Shaping a minibinder against an archaeal EMAP domain protein

A single phenylalanine, set in a loop, is the only aromatic residue in the binding site of this archaeal EMAP domain protein. The rest of the site is mostly aliphatic side chains and glycines, with some polar and charged groups among them. Nothing here is measured in a laboratory: all structures are computed, and each effect is judged from a model's assessment of the interface.

The target sequence is MDLRVGRVETAEGIDDADDLARLEVDIGVETRQIVAGIKQLHDLDAVEGQKIVVVANLEQTELFGYKSNGMVLAAGDQADLLTTHEDAKPGERVR

The 91-residue binder starts as SSDMTVEEIVDLLAEILEFLGDNGIDSVLVSQAFRGFTPEDIDEVIRRLRERGLDVEPFRPPASYTVRDEDGDTPVAFLSLIIRRLPEEER

Backbone model:
Amino acid sequence: MDLRVGRVETAEGIDDADDLARLEVDIGVETRQIVAGIKQLHDLDAVEGQKIVVVANLEQTELFGYKSNGMVLAAGDQADLLTTHEDAKPGERVR
Amino acid sequence: SSDMTVEEIVDLLAEILEFLGDNGIDSVLVSQAFRGFTPEDIDEVIRRLRERGLDVEPFRPPASYTVRDEDGDTPVAFLSLIIRRLPEEER
Repeated sequence: MDLRVGRVETAEGIDDADDLARLEVDIGVETRQIVAGIKQLHDLDAVEGQKIVVVANLEQTELFGYKSNGMVLAAGDQADLLTTHEDAKPGERVR
Repeated sequence: SSDMTVEEIVDLLAEILEFLGDNGIDSVLVSQAFRGFTPEDIDEVIRRLRERGLDVEPFRPPASYTVRDEDGDTPVAFLSLIIRRLPEEER
């Protein structure tokens, strides 16, 4: 299990899917595209710039023509994105 | 290259829930495509997570797709689940 801090650089909804957003996430060593089911629960403009927690050790896949390389973690029935308080930087391991 | 098995995904998700729970977070939303999976495989993932004492609730109806890649047509199941640690006494 490999959990990393990431920073959302862009977040855009996927037009052909009611619940999917395409995220570009800086995880320090690289930027990854991740498809996540957060479109209807979050204001995507507000998600841009936030730090999040990414499961980084999943196989890459493709949905609706977009690569997805990782999973964003959220908590509870409101899908609150897991984040760090102040000092964690993109690419740091979550222990 | 091989896709994750049902057992491997169940183990990963249970490990994530255990780690988060030890840090005070008792639930996670999983919104992920599982390459090589059918809807039946996702039902089995749900069943095995429940056998481990986790509360699993579908957040969105499961969907399936076929992805054409170097190996031909590969099924992909997209799953959106809320997984919760149930309150447990000392067990």

Every substitution is made in the binder, and each round builds on the best design so far.

Round 1 puts tyrosine in place of Leu29 and glutamine in place of Tyr65, and the modelled complex seems more tightly bound. Position 29, in the binder's first strand, keeps its backbone hydrogen bond to target Ala74 and its packing against target Ala74 and Ala79. Tyrosine also reaches target Gly37, resting on it and hydrogen bonding to its backbone, which a glycine leaves accessible. Gln65, in the third strand, holds target Leu63 but lets go of Phe64. Both substitutions are kept.

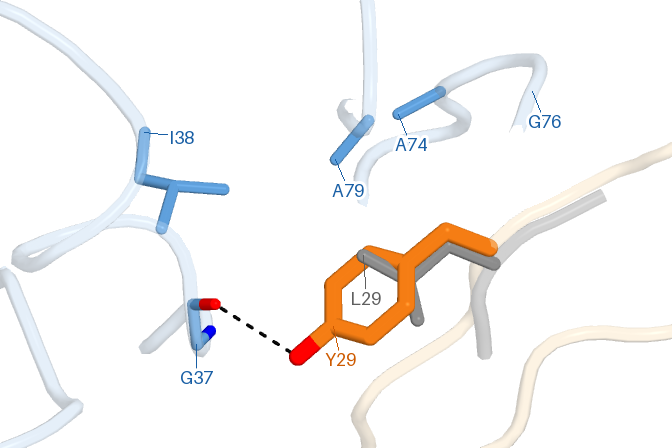
Tyrosine in place of Leu29 near target Gly37, Ala74 and Ala79, with the old side chain gray, the new one orange and target residues blue. Here and below, any dashes link polar atoms that lie close in one sampled model; a bond that most other predictions lack is treated as absent in the text.

Round 2 puts valine in place of Ile16, isoleucine in place of Phe19, tyrosine in place of Leu20 and methionine in place of Arg60. The binder is predicted to bind less avidly, and the model cannot place it reliably. The first three positions form a helix face that had covered target Met1, Leu3, Leu73, Leu82, Val94 and Arg95. Reshaping that face may spoil the fit, but no single substitution can be blamed. The set is dropped.

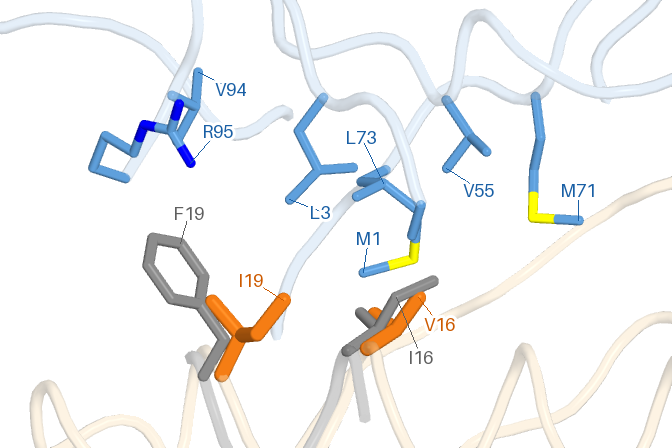
Isoleucine in place of Phe19 and valine in place of Ile16, with target Met1, Leu3, Leu73, Val94 and Arg95.

The variant in round 3 has arginine in place of Met4, valine in place of Leu12, tryptophan in place of Phe59 and isoleucine in place of Phe78. Predicted affinity decreases, and it is discarded. Leu12 had met target Met1, Phe59 target Leu41, and Phe78 target Leu20 and Leu63. Three hydrophobic contacts are altered together, and without a trustworthy pose the cause stays open.

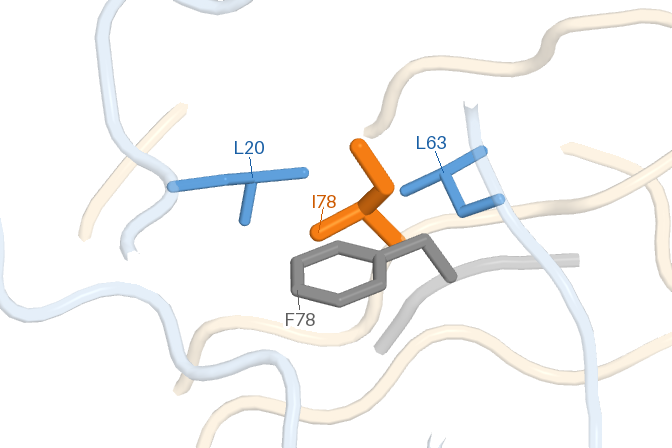
Isoleucine in place of Phe78, with target Leu20 and Leu63.

Round 4 brings serine in place of Gln32 and proline in place of Ala33, a pair that likely wins on predicted binding against the best design so far. Both lie in the first strand. Serine gives up target Leu58 and a hydrogen bond to Gly70 but stays on Met71. Where alanine touched only target Leu63, proline also meets Thr61 and Ser68, so its compact ring may fill this spot better. Both carry forward.

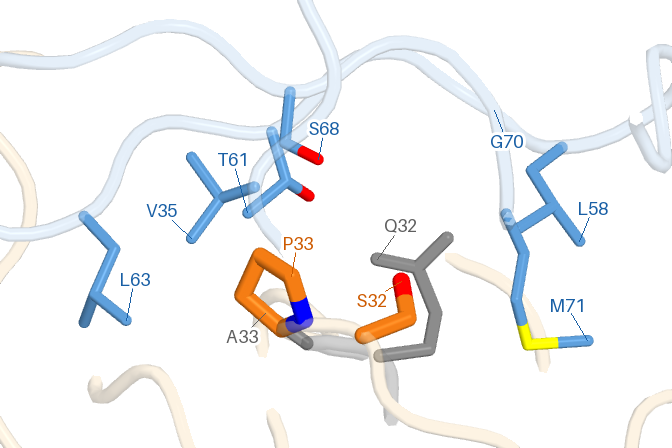
Serine in place of Gln32 and proline in place of Ala33, with target Thr61, Leu63, Ser68 and Met71.

In round 5, as a result of leucine in place of Tyr29 and methionine in place of Arg84, computed affinity is lost. Leucine retains only the backbone bond to target Ala74, and methionine, in the fourth strand, cannot continue the salt bridge to target Asp77. Either loss could matter, and neither substitution is kept.

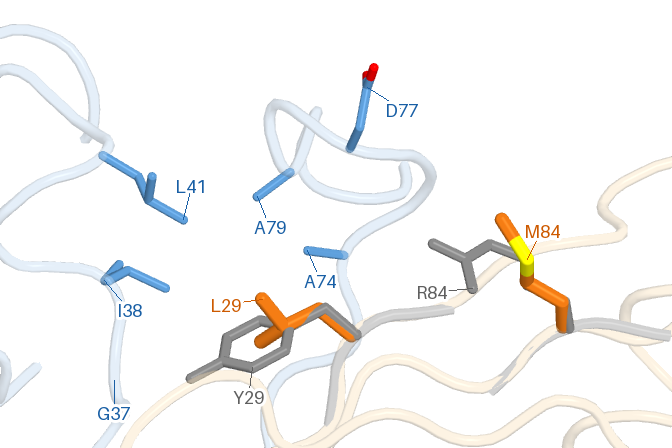
Leucine in place of Tyr29 and methionine in place of Arg84, with target Gly37, Ala74, Asp77 and Ala79.

With aspartate in place of Asn23 and methionine in place of Arg60 in round 6, the modelled complex seems about as tightly bound. Position 23 loses a faint contact with target Arg95. In the loop, Met60 trades a salt bridge to target Asp19 for packing on target Asp19 and Leu20, suggesting that the charge is dispensable. The best design is unchanged.

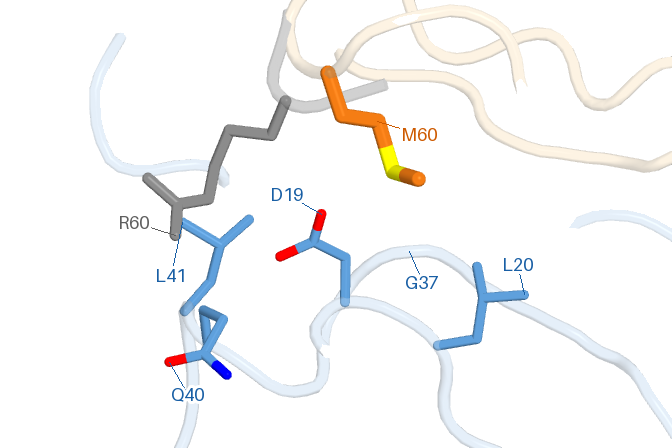
Methionine in place of Arg60, with target Asp19, Leu20 and Leu41.

Round 7 puts arginine in place of Asn23, alanine in place of Phe59, isoleucine in place of Pro62 and valine in place of Ile82. By prediction, the binder may well bind more avidly, and all four are kept. Val82 settles against target Asp77 and binder Ile25 gains target Leu82, while Arg23 only grazes target Arg95. Yet loop positions 59 and 62 leave target Leu41 and Leu20, so the contacts do not readily explain the gain. Binder Arg84 also loses its salt bridge, which points toward Tyr29 as the costlier loss in round 5.

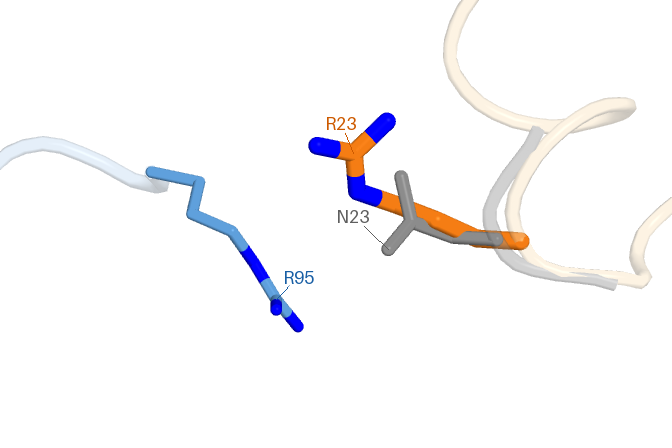
Arginine in place of Asn23, with target Arg95.

The round 8 variant carries valine in place of Phe19, threonine in place of Ser31, valine in place of Phe34 and phenylalanine in place of Gln65. Predicted affinity falls sharply, and it is rejected. Val19 keeps target Met1 but no longer reaches Leu3, Val94 or Arg95, and Val34 loses target Leu58. Thr31 adds target Ala36 and Val72, and Phe65 adds target Leu20, but these apparently cannot make up for removing two large rings.

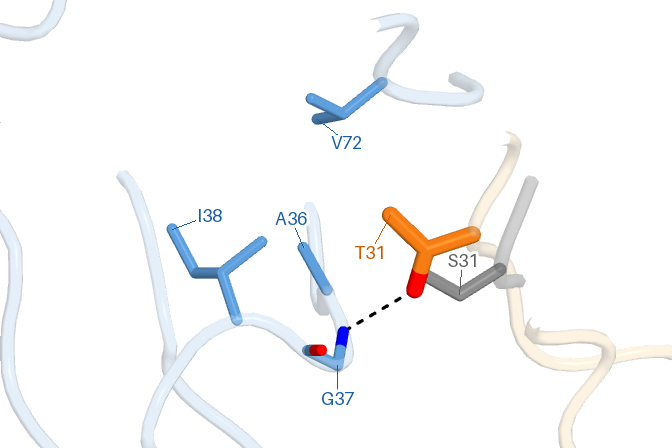
Threonine in place of Ser31, with target Ala36, Gly37 and Val72.

In round 9, methionine in place of Leu13 with glutamate in place of Gln65 likely ties on predicted binding. Met13 firms up a helix contact with target Met71. Glutamate, similar in shape to glutamine, preserves what that residue now does, lying against target Leu63 and Phe64 with a hydrogen bond to the latter's backbone. Neither is adopted.

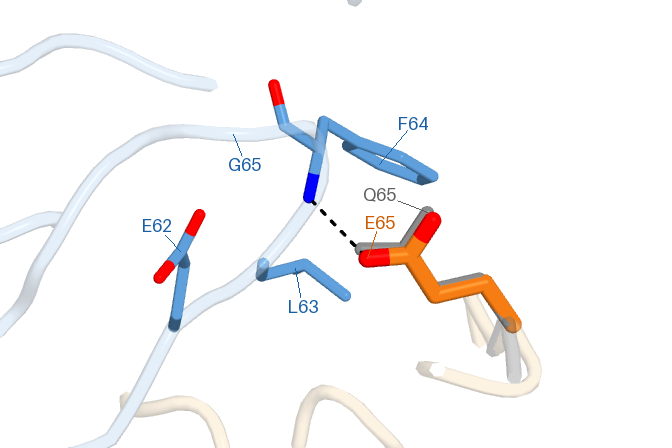
Glutamate in place of Gln65, with target Leu63 and Phe64.

Round 10 tries asparagine in place of Ser2 and tyrosine in place of Gln65, and computed affinity is neither gained nor lost. Position 2 still only brushes target Glu59. Tyrosine covers target Leu63 and Phe64 without the hydrogen bond. Position 65 thus looks tolerant, hinting that Tyr29 drove the gain in round 1. The best design stands.

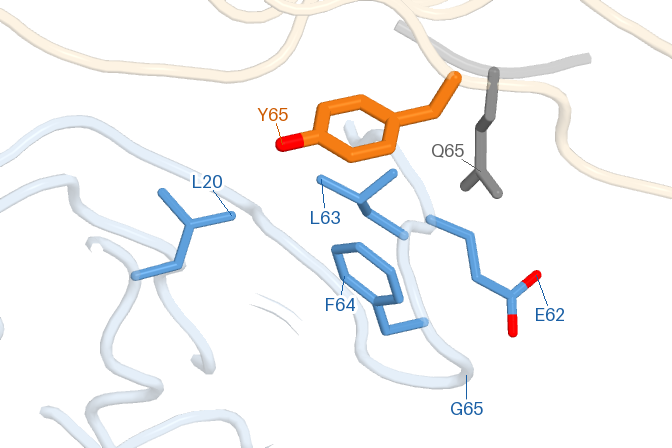
Tyrosine in place of Gln65, with target Leu63 and Phe64.

Round 11 puts methionine in place of Leu12, arginine in place of Glu15, threonine in place of Val28 and isoleucine in place of Arg60. The modelled complex seems just as tightly bound, and the set is left behind. Met12 shifts from target Met1 to Leu58, Arg15 stays on target Met1 despite the reversed charge, and Thr28 hydrogen bonds to the backbone of target Ala74. Ile60 touches target Asp19, again with no evident need for a salt bridge.

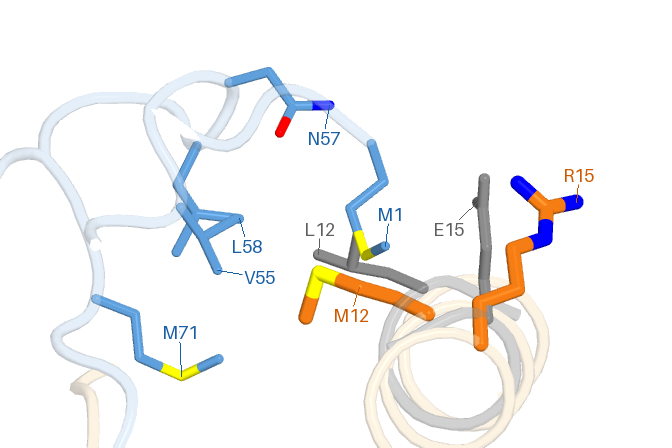
Methionine in place of Leu12 and arginine in place of Glu15, with target Met1 and Leu58.

With phenylalanine in place of Ser31 and threonine in place of Pro33 in round 12, the binder is expected to bind far less avidly. Phe31 spreads over target Ala36, Gly37, Ile38 and Ala74, but the hydrogen bonds from binder positions 31 and 29 to Gly37 disappear, as does the backbone bond from binder Ser27 to target Gly76. Thr33 hydrogen bonds to target Thr61 and loses Ser68. The bulky ring may push the strand out of position, though its effect is not isolated. Both are dropped.

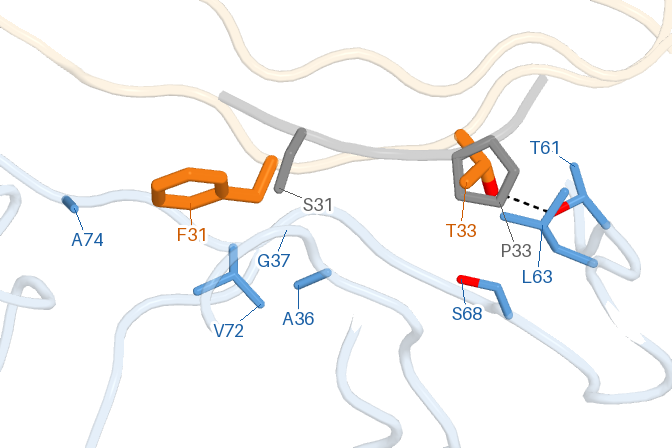
Phenylalanine in place of Ser31 and threonine in place of Pro33, with target Ala36, Gly37, Thr61 and Leu63.

The round 13 variant has tyrosine in place of each of Met4, Leu12 and Phe78, and phenylalanine in place of Ser32. Predicted affinity decreases greatly, and it is set aside. Tyr4 moves from target Leu58 to Glu59, Phe32 picks up target Leu58, and Tyr12 loses target Met1. Phe78 had lain against target Leu20, Val35, Ala36, Gly37 and Leu63, whereas tyrosine keeps only Leu20. Its hydroxyl may be unwelcome in this nonpolar patch.

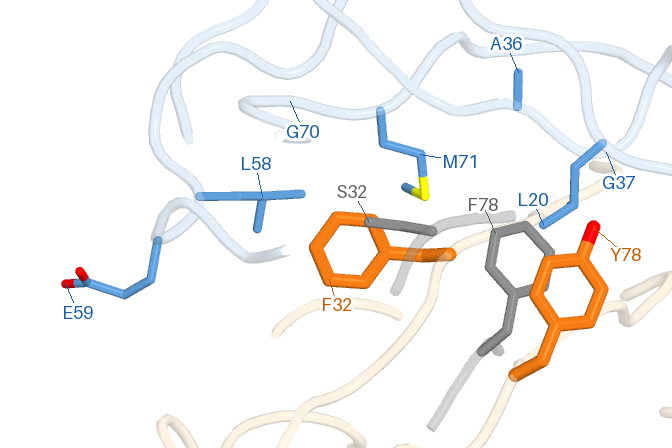
Tyrosine in place of Phe78 and phenylalanine in place of Ser32, with target Leu20, Ala36, Leu58 and Met71.

Round 14 combines tyrosine in place of Ser1, lysine in place of Glu15, serine in place of Phe19 and histidine in place of Arg60, and likely loses heavily on predicted binding. Tyr1 meets target Glu59, Lys15 eases off target Met1, and His60 swaps the salt bridge for a hydrogen bond to target Gly37. Ser19 all but abandons the four target residues that phenylalanine covered. It is the leading suspect, since every variant that shrinks this side chain fares worse. None is kept.

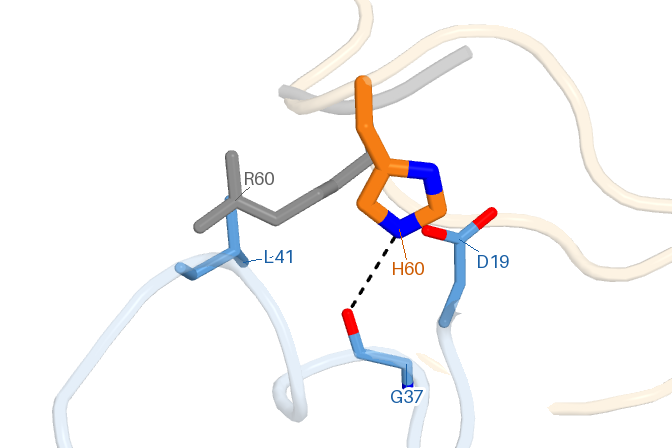
Histidine in place of Arg60, with the old binder laid onto the new pose beside target Asp19, Gly37 and Leu41.

In round 15, lysine in place of Arg23 and glycine in place of Tyr29 cost computed affinity. Lys23 gains a hydrogen bond to the backbone of target Arg95, but Gly29 retains only its backbone bond to target Ala74. As in round 5, strand pairing alone seems insufficient without the tyrosine side chain. The pair is discarded.

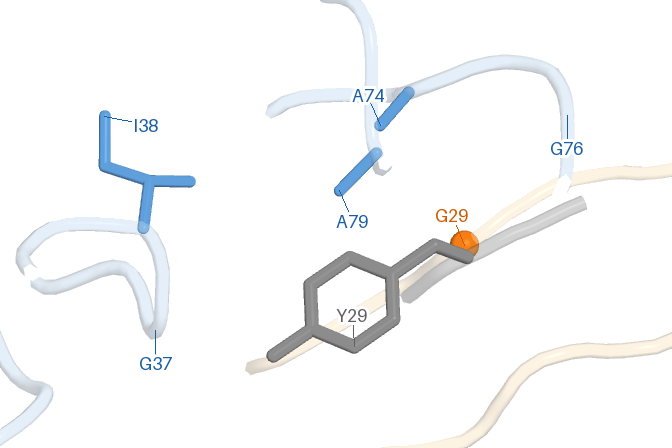
Glycine in place of Tyr29, with target Gly37, Ala74 and Ala79.

With lysine in place of Glu15 and leucine in place of Ile25 in round 16, the modelled complex seems about as tightly bound. Leu25, in a loop, covers target Leu82 as its isomer did. Lys15 again loosens its hold on target Met1, so it is unlikely to explain round 14 by itself. Neither carries forward.

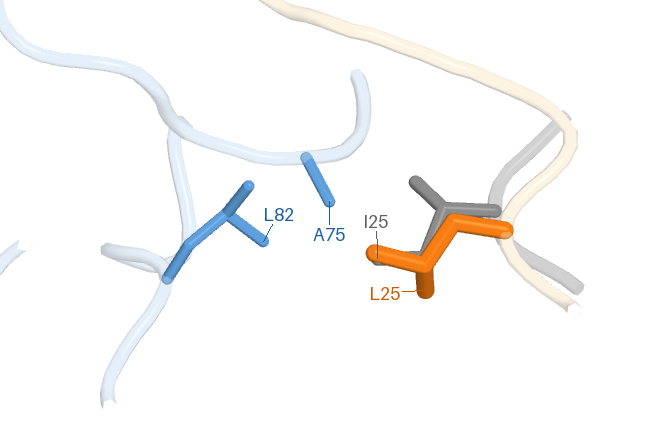
Leucine in place of Ile25, with target Ala75 and Leu82.

Round 17 puts lysine in place of Leu20 and tyrosine in place of Val28, and by prediction the binder may well bind less avidly. Tyr28 gains target Leu73, but Lys20 leaves target Leu82 and binder Phe19 slips off target Met1. A charge probably suits this hydrophobic helix face poorly. Both are rejected.

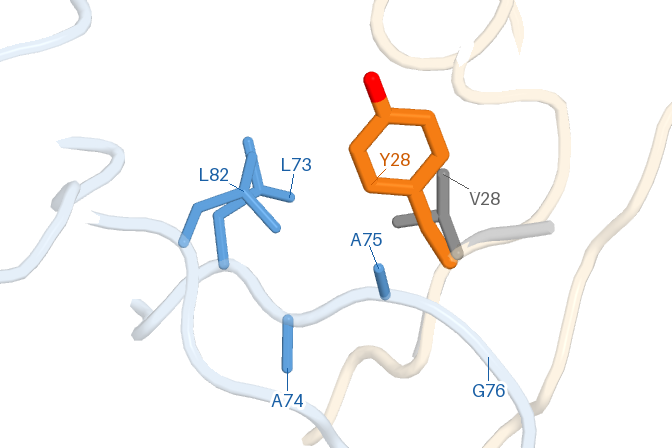
Tyrosine in place of Val28, with target Leu73, Ala74, Ala75 and Gly76.

The round 18 variant has methionine in place of Phe78 and threonine in place of Ser80, both in the fourth strand, and predicted affinity increases. Met78 keeps target Leu20, Val35, Ala36 and Leu63, while Thr80 lightly touches target Gly37. Binder Tyr29 extends to target Leu41 and Asp77, and binder Ser31 meets target Ala36. A flexible nonpolar side chain may let its neighbours settle closer, although the two substitutions share the credit. Both are kept.

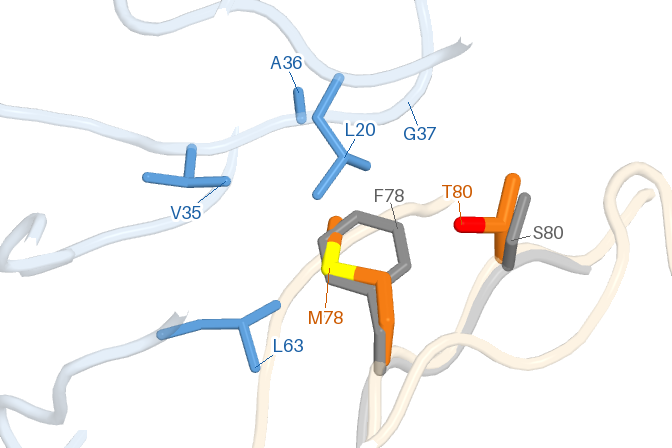
Methionine in place of Phe78 and threonine in place of Ser80, with target Leu20, Val35, Ala36, Gly37 and Leu63.

This design is the best overall, with a confidently modelled interface and predicted binding far better than at the start. It accumulates the substitutions of rounds 1, 4, 7 and 18.

Its sequence is SSDMTVEEIVDLLAEILEFLGDRGIDSVYVSSPFRGFTPEDIDEVIRRLRERGLDVEPARPIASQTVRDEDGDTPVAMLTLVIRRLPEEER

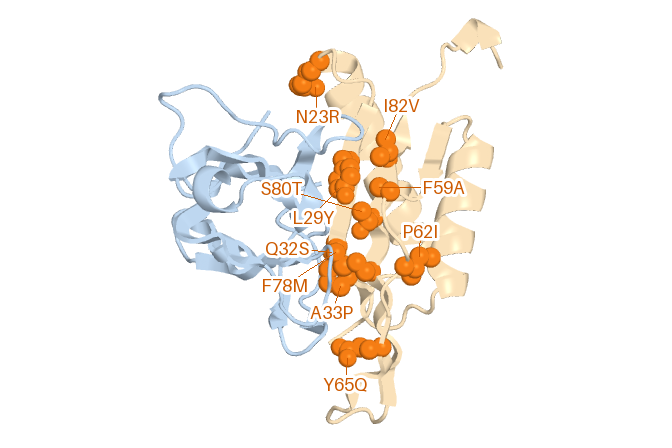
The final complex, with the target pale blue, the binder pale orange and side chains that differ from the start as orange spheres.

The predictions favor a binder whose first strand pairs with target Ala74 and Gly76, with tyrosine at binder position 29 reaching target Gly37, a small serine at 31 and proline at 33 against target Thr61, Leu63 and Ser68. They favor a hydrophobic helix face, with phenylalanine at 19 spanning target Met1, Leu3, Val94 and Arg95, and leucine at 20 on target Leu82. Binder position 78 does best with a nonpolar side chain such as methionine over target Leu20, Val35, Ala36 and Leu63, while positions 15, 60 and 65 accept varied chemistry. The changes to avoid, each seen only alongside others, are smaller side chains at 19 or 29, bulk at 31, a charge at 20 and tyrosine at 78.